Design review of an antibody Fv against a bacterial four helix bundle protein

Target sequence: MDDLRGRTKRLALNVIRFVGQLPGSMEGRIIGRQVLRSATSVGAHYRECRHSRSRAEFRSKLGLALQELEETLYWLELLKESKVSAGPGLEALMNECDELIAILIACIKTTKQSGKA

Starting Fv: VH: QVQLQQSGPRLVRPSQTLSLTCAISGDSITKSGSALSWIRQSPSRGLEWLGRTYLSKKWSNDYAVSVKSRITVNPDTSRNQFTLQLNSVTPEDTALYYCARAGYDYRTGDGELIFYWGQGTLVTVSS VL: QSALTQPASVSGSPGQSITISCTGTSSDVGEYNHVNWYQQHPDKAPKVLLYEVSKRPSGVSSRFSGSKSGNTASLTISGLQAEDQADYHCSSYAINDVVVFGGGTKLTVL

This is the structural model for those sequences.
Amino acid sequence: MDDLRGRTKRLALNVIRFVGQLPGSMEGRIIGRQVLRSATSVGAHYRECRHSRSRAEFRSKLGLALQELEETLYWLELLKESKVSAGPGLEALMNECDELIAILIACIKTTKQSGKA
Amino acid sequence: QVQLQQSGPRLVRPSQTLSLTCAISGDSITKSGSALSWIRQSPSRGLEWLGRTYLSKKWSNDYAVSVKSRITVNPDTSRNQFTLQLNSVTPEDTALYYCARAGYDYRTGDGELIFYWGQGTLVTVSS
Amino acid sequence: QSALTQPASVSGSPGQSITISCTGTSSDVGEYNHVNWYQQHPDKAPKVLLYEVSKRPSGVSSRFSGSKSGNTASLTISGLQAEDQADYHCSSYAINDVVVFGGGTKLTVL
């Protein structure tokens, strides 16, 4: 998926911009730090998987990217449900996370089906 | 380009239901990150947000407190349009009604807000 | 939810700078950074000038800038031009998931 390198980087950049709009409350700062860490790690793990020397290593690295992406979505859900954040920008980030999760799951599934685990 | 075309009656009797339709061309209403809204404008009240529908995992709505008991905003994905239904209207509901689409493109862009307005429909509520 | 407070009118001469205020409460303007500004010429639909307090969509002149302090957002228009004569509206996303508009400001360019 050649598009994933760019999309995961754009997700990270957009989360960076989003976090800058969070309130300065303890909740905003703490959850903002968590979502920033997880969102920026998604692309990092994806880029590492591109240099894998085996299918098992590739799936493992892609699985790490998926874990960080699920964690990113979780922090965004907490911001929404706690009312620390709201609005169409937050909804759009959550939707992009959902789309990328589905894509990564499909990629992991395809790799398992075509080769050894 | 994306265009919003409104349709519906321009005269409605008090106590009846005001129904307006907004048809979207150039893009799908199911495109993620979009909110489909109704906003009205009158000389005495200025711009007034009425409500929206938006697709997350499923369609959700938010409505202004002042109309929440009387309003419904529904998507129609098969016709690529969405509707306003405002029940039990009074002359105070006389206004220029706009539909609008606002969204962020985090997939291919820098998350710029893209905001489109319909042409407006002047609705008069009188006997 | 009460409307956001804007001055009813402001005026300026070509080349000058003007500022339009938009004041709400902590539960609307103060809570989130979702203040938008709109320009509306007579008989036209509004057009977004700024979103998220200070961001400009593509195609909007850098003469338009925005800021927020506490419960007051501000639109600044520098280098006024005749075509800037219009109505200006603000809106904000409030804590209860509704959008609130200001009453509007008529800008006259003398």
């Amino acid at each position: 998926m050649d598009d994933l390198r760019g999309r995961t980087k754009r997700l990270a950049l957009n989360v960076i911009r989003f976090v800058g709009q969070l309130p300065g409350s303890m909740e905003g700062r703490i959850i903002g730090r968590q979502v920033l860490r997880s969102a920026t790690s998604v692309g990092a793990h994806y880029r590492e998987c591109r240099h894998s020397r085996s299918r098992a290593e590739f799936r493992s690295k892609l699985g790490l990217a998926l874990q960080e992406l699920e964690e990113t979505l979780y922090w965004l859900e907490l911001l929404k449900e706690s009312k620390v954040s709201a609005g169409p920008g937050l909804e759009a980030l959550m939707n992009e996370c959902d789309e990328l999760i589905a894509i990564l799951i499909a990629c992991i599934k395809t790799t398992k089906q075509s080769g050894k685990a | 380009q994306v265009q919003l075309q409104q349709s519906g009656p321009r005269l409605v009797r008090p106590s009846q239901t005001l129904s307006l339709t907004c048809a979207i061309s150039g893009d799908s209403i199911t495109k993620s990150g979009s909110a489909l809204s109704w906003i009205r404008q009158s000389p005495s009240r200025g711009l007034e947000w009425l409500g929206r529908t938006y697709l997350s995992k499923k369609w959700s709505n938010d409505y202004a407190v002042s109309v929440k008991s009387r309003i419904t905003v529904n998507p129609d994905t098969s016709r690529n349009q969405f509707t306003l239904q405002l029940n039990s209207v009074t002359p105070e509901d006389t206004a220029l009604y706009y539909c609008a689409r606002a969204g962020y493109d985090y997939r291919t862009g820098d998350g710029e807000l893209i905001f489109y307005w319909g042409q407006g429909t002047l609705v008069t509520v009188s006997s | 939810q009460s409307a956001l407070t804007q001055p009813a009118s402001v005026s300026g001469s070509p080349g000058q700078s003007i500022t339009i205020s938009c004041t709400g409460t902590s539960s609307d303007v103060g809570e989130y950074n979702h203040v938008n500004w709109y320009q509306q010429h007579p008989d036209k639909a509004p057009k977004v000038l700024l979103y998220e307090v200070s961001k400009r969509p593509s195609g909007v002149s850098s003469r338009f800038s925005g800021s927020k302090s506490g419960n007051t957002a501000s639109l600044t228009i520098s280098g006024l031009q005749a075509e800037d004569q219009a109505d200006y509206h603000c809106s904000s996303y409030a804590i209860n998931d509704v959008v609130v508009f200001g009453g509007g400001t008529k800008l006259t360019v003398l």

Binder residues are marked HC (heavy chain) or LC (light chain), and unmarked residues belong to the target. Numbering runs sequentially along each chain and follows no antibody scheme.

The site comprised a helical face bearing R10, N14 and Q21, the loop from K83 to G87, and the helix beginning at P88. In the starting design, the HC lay against both helices, while the LC covered the loop and reached Q21. All structures and outcomes here came from computation, and none from experiment.

1. The first round tried HC R107D in CDR-H3, where the arginine lay against the like-charged R7 and made a backbone hydrogen bond with R10. With this mutation present, the binder's hold on the target was predicted to loosen greatly, and the starting design stayed the running best. No reliable pose emerged, so contacts could not explain why removing an apparent repulsion fared so badly.

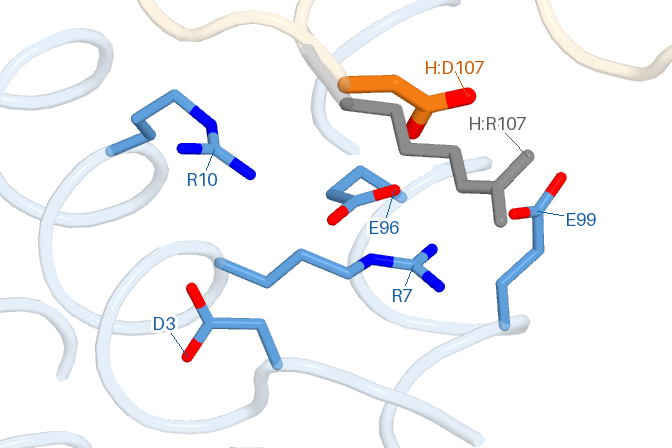
HC R107D is shown with the old side chain in gray, the new one in orange, and target residues including R7, R10 and E96 in blue. Only one of the repeated predictions is pictured each time, with dashes for its possible hydrogen bonds; the description keeps to bonds found in a majority of the models.

2. LC E31R replaced a CDR-L1 glutamate that only grazed K83. The variant gave a predicted affinity gain and became the running best. The arginine rested on K83 and hydrogen-bonded to its backbone. LC I95 and LC N96 also reached K83, and HC Y106 gained a backbone hydrogen bond with N14, although LC D97 lost its salt bridge to K83. A long hydrogen-bond donor probably suited the loop backbone better than an acid did.

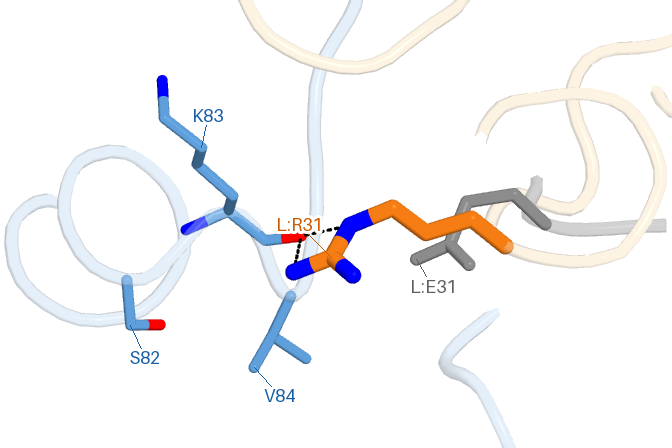
LC E31R is shown with S82, K83 and V84.

3. HC D110Y changed a CDR-H3 aspartate that made a backbone hydrogen bond with R17. In the prediction, this variant looked like neither a better nor a worse binder than the running best, and it was set aside. The tyrosine traded that bond for packing against R10, L13 and R17. Hydrogen bonds formed from HC S32 to E99 and from HC G109 to N14, while HC K57 stopped packing against D98. The gains and losses may have cancelled.

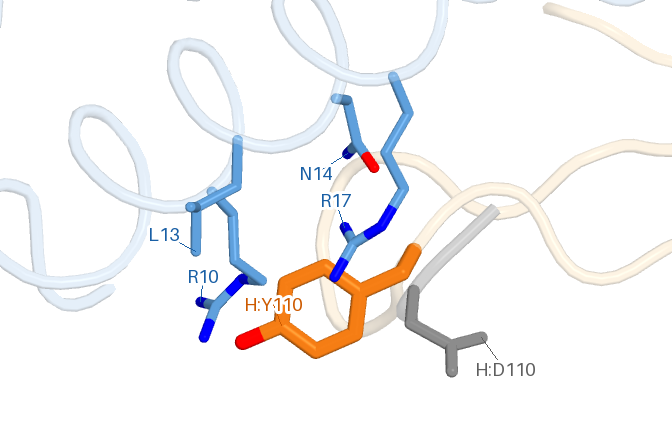
HC D110Y is shown with R10, L13, N14 and R17.

4. HC S60L altered a CDR-H2 serine that had no consistent contact with the target. The modelled complex was likely tighter than with the running best, and the mutation was carried forward. The leucine only brushed E91, while LC R31 lost its packing on K83 and LC N96 its hydrogen bond there. These contacts did not account for the improvement.

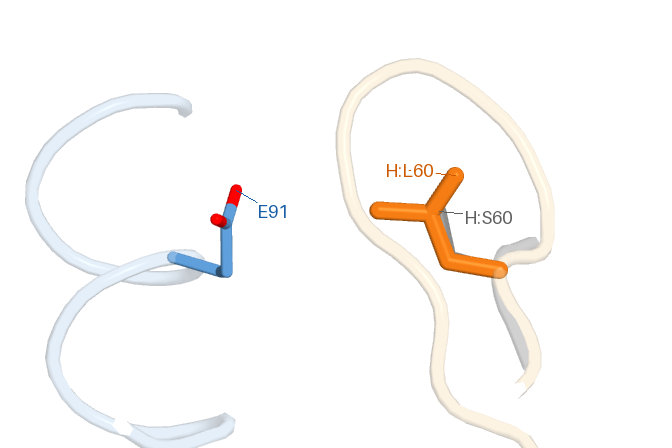
HC S60L is shown with E91, with the old binder laid onto the new pose.

5. HC R107D was tried again, now alongside LC R31 and HC L60, in a design where the old arginine made no lasting target contact. The mutation seemed to help predicted binding and joined the running best. The aspartate made a backbone hydrogen bond with R10, and LC E52 replaced LC N33 as a hydrogen-bond partner of Q21. An acid plausibly suited the positive charge of R10, but given round 1, any such benefit apparently depended on how the other mutations had seated the binder.

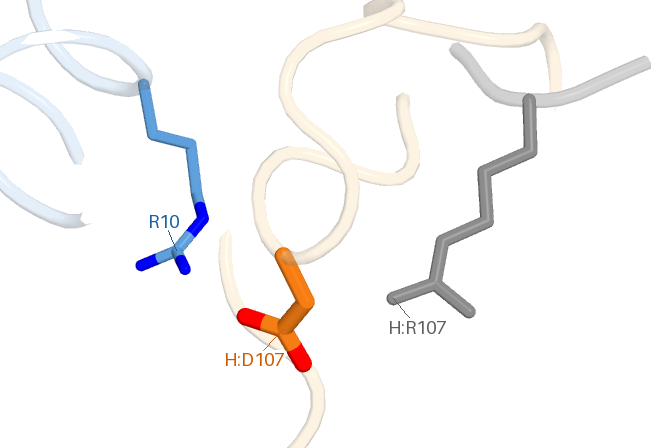
HC R107D is shown with R10, with the old binder laid onto the new pose.

6. HC Y54M replaced a CDR-H2 tyrosine that lay against P88 and E91. With methionine there, the binder's hold was expected to loosen, so the tyrosine stayed. The methionine touched the same residues, but HC R52 left P88 and LC H34 left Q21, while new contacts formed elsewhere with E91, K83 and the Q21 backbone. The rigid ring may have positioned the binder in a way that a flexible chain could not.

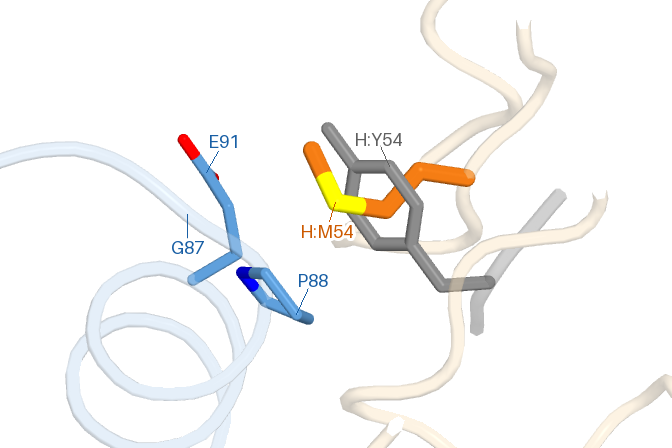
HC Y54M is shown with G87, P88 and E91.

7. HC R52M changed the CDR-H2 arginine that rested on P88. The result was a large predicted affinity loss, and the mutation was dropped. The methionine still touched P88, and HC S56 gained contact with E91, so the contacts left the loss unexplained. The arginine's charged, hydrogen-bonding tip may have helped organize the binder's own loops.

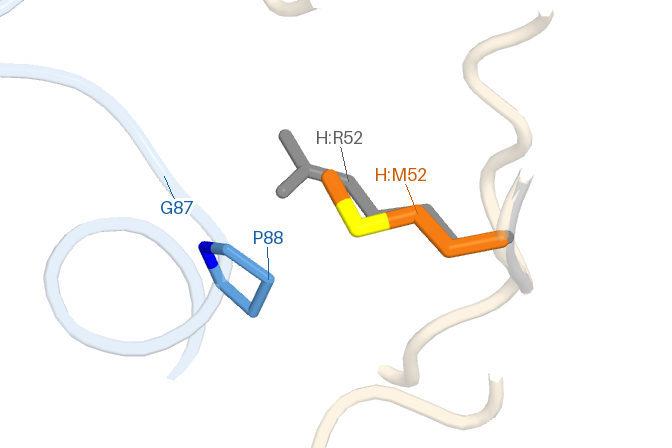
HC R52M is shown with G87 and P88.

8. LC R31K exchanged the arginine that, in the running best, both lay against K83 and bonded to its backbone. The variant was computed to be a worse binder, and the arginine was retained. The lysine kept both interactions, and LC N96 regained its hydrogen bond to K83. Positive charge alone therefore seemed insufficient, perhaps because arginine's broad, flat tip met the backbone with better geometry.

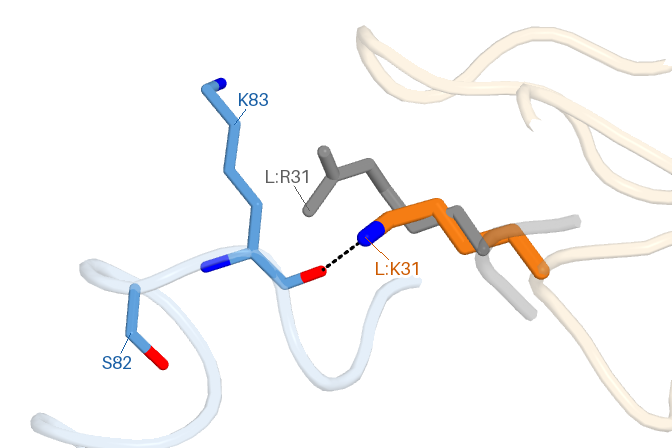
LC R31K is shown with S82 and K83.

9. HC Y106L replaced a CDR-H3 tyrosine that nestled among N14, G89, A92 and L93 and made a backbone hydrogen bond with N14. The modelled complex was likely no tighter or looser than before, and the running best stood. The leucine kept only the interactions with N14, while LC N33 regained its bond to the Q21 backbone. The ring's wider packing apparently contributed less than its extent suggested.

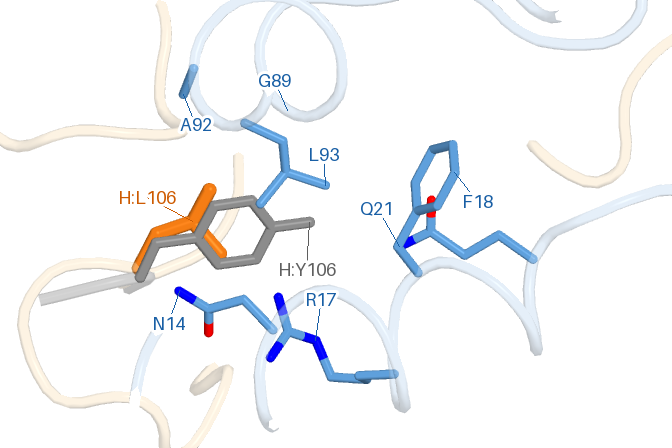
HC Y106L is shown with target residues including N14, G89, A92 and L93.

10. HC K57Y altered a CDR-H2 lysine that lay along D98, formed a salt bridge with it and made a backbone hydrogen bond with N95. The mutation seemed to hurt predicted binding severely and was not kept. The tyrosine lost these interactions and merely skimmed N95, although HC Y106 gained contact with R17. The likely cause was that a neutral ring could not replace the charge pair with D98.

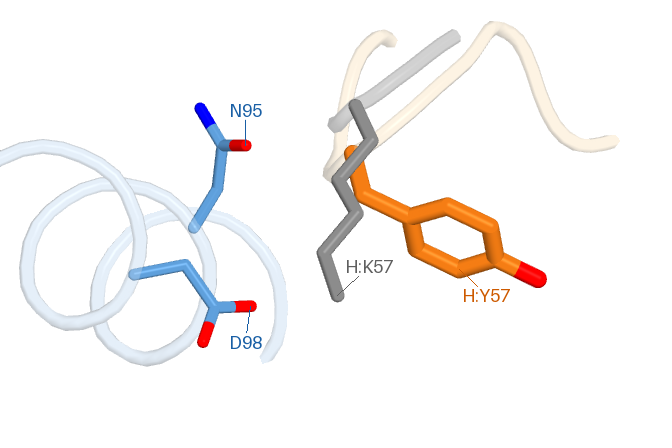
HC K57Y is shown with N95 and D98.

11. LC Y32R changed the CDR-L1 tyrosine that covered V84, S85 and A86. With arginine there, the binder's hold was predicted to stay about the same, and the tyrosine was kept. The arginine left the loop and hydrogen-bonded to the Q21 backbone. Packing appeared elsewhere at P23, G87 and E91, while HC R52 left P88 and LC bonds to the K83 and L22 backbones disappeared. One arrangement seemed to have been exchanged for another of similar worth.

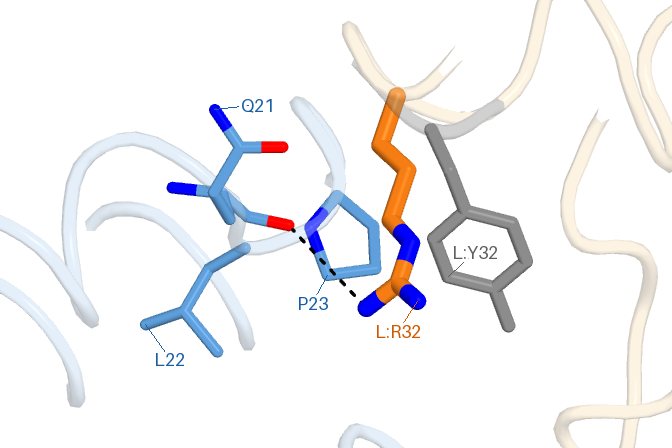
LC Y32R is shown with Q21, L22 and P23, with the old binder laid onto the new pose.

12. HC T108I replaced a CDR-H3 threonine in marginal contact with R10. The variant showed a predicted affinity loss and was discarded. The isoleucine made equally little contact, and the neighboring HC D107 lost its backbone hydrogen bond with R10. The bulkier, nonpolar side chain may have shifted the loop without adding useful packing.

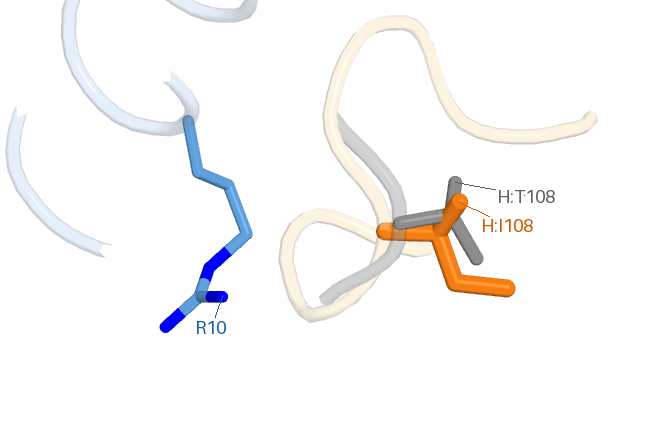
HC T108I is shown with R10.

13. HC D110T returned to the aspartate that made a backbone hydrogen bond with R17. In the model, the variant looked about as good a binder as the running best, which remained unchanged. The threonine preserved the bond, and no other contact changed. Together with round 3, this suggested that the position did not need a negative charge.

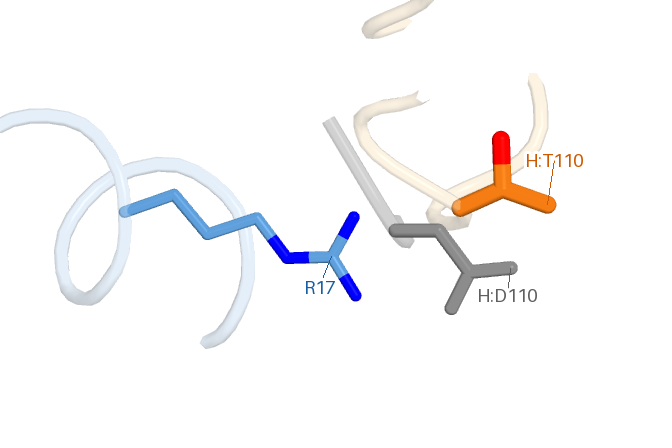
HC D110T is shown with R17.

14. LC Y32L again replaced the tyrosine lying over V84, S85 and A86. The computed complex was likely looser than with the running best, and the mutation was left out. The leucine settled against P23 instead. HC Y54 reached G87 and HC S56 reached E91, but HC A35 and HC R52 both left P88, and LC R31 lost its bond to the K83 backbone. The new packing probably did not repay those losses.

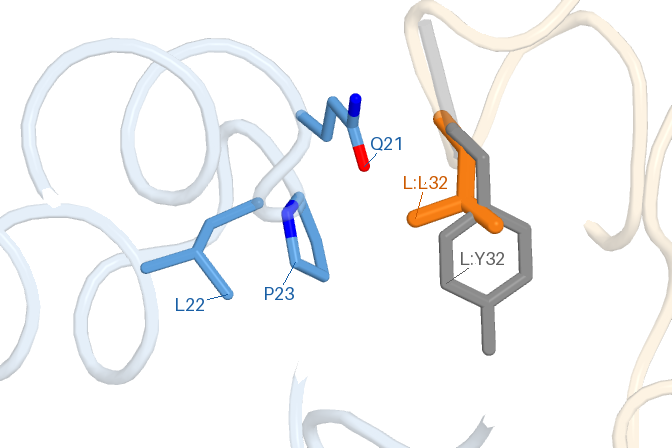
LC Y32L is shown with Q21, L22 and P23, with the old binder laid onto the new pose.

15. LC Y32N put a small amide in place of the same ring over V84 to A86. The mutation seemed to matter little for predicted binding and was not adopted. Like the leucine, the asparagine moved to P23, and HC R52 left P88. Here, however, HC A35 stayed on P88, and LC R31 kept its K83 bond while also reaching P23, which may explain the milder result.

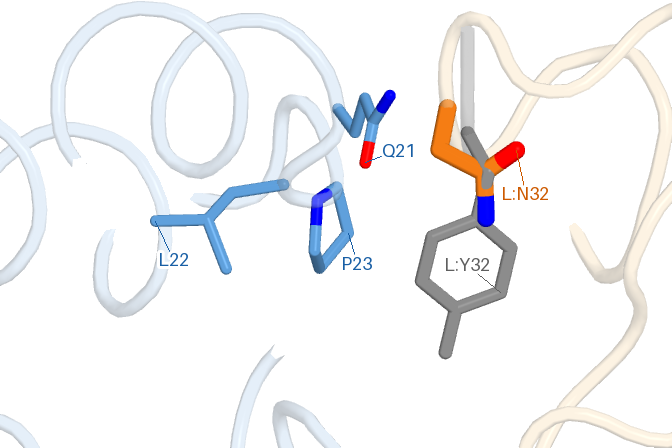
LC Y32N is shown with Q21, L22 and P23, with the old binder laid onto the new pose.

16. HC R52L put a branched, nonpolar side chain in place of the arginine on P88. With this mutation present, the binder's hold was predicted to loosen sharply, and the arginine stayed. The pose was too uncertain for contacts to be read. As in round 7, a hydrophobic side chain apparently could not do the arginine's work.

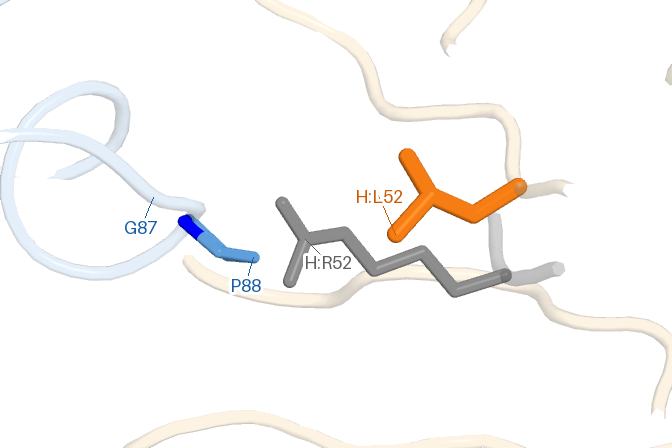
HC R52L is shown with G87 and P88.

The best design overall came from round 5 and carried LC E31R, HC S60L and HC R107D. It was predicted to bind far better than the starting design, and its interface was modelled with confidence.

Final Fv: VH: QVQLQQSGPRLVRPSQTLSLTCAISGDSITKSGSALSWIRQSPSRGLEWLGRTYLSKKWLNDYAVSVKSRITVNPDTSRNQFTLQLNSVTPEDTALYYCARAGYDYDTGDGELIFYWGQGTLVTVSS VL: QSALTQPASVSGSPGQSITISCTGTSSDVGRYNHVNWYQQHPDKAPKVLLYEVSKRPSGVSSRFSGSKSGNTASLTISGLQAEDQADYHCSSYAINDVVVFGGGTKLTVL

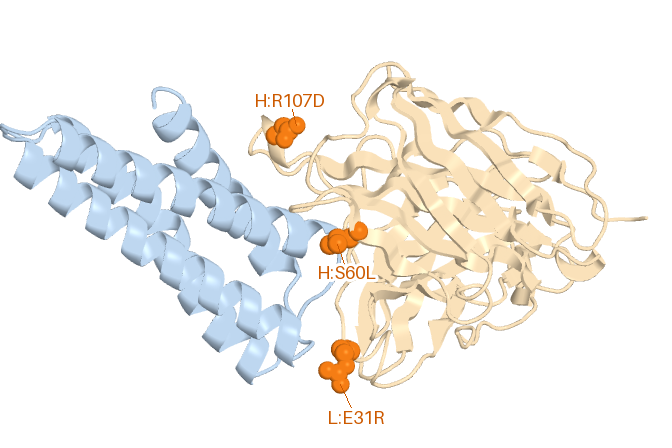
The whole final complex is shown with the target in pale blue, the binder in pale orange, and the side chains that differ from the start as orange spheres.

On the helix beginning at P88, the predictions favored an arginine at HC 52 against P88, a tyrosine at HC 54 across P88 and E91, and a lysine at HC 57 paired with D98. Uncharged replacements at HC 52 and HC 57 were the clearest changes to avoid. At the K83 backbone, LC 31 did better with arginine than with glutamate or lysine. Leucine was preferred to serine at HC 60 for no evident reason, and aspartate at HC 107, near R10, was favored only once LC R31 and HC L60 were in place.

Other positions were more forgiving: HC 106 accepted leucine, HC 110 accepted tyrosine or threonine, and LC 32 accepted arginine or asparagine, all without a predicted gain. The predictions went against leucine at LC 32, isoleucine at HC 108 and methionine at HC 54, and favored keeping a side chain with a polar group at each.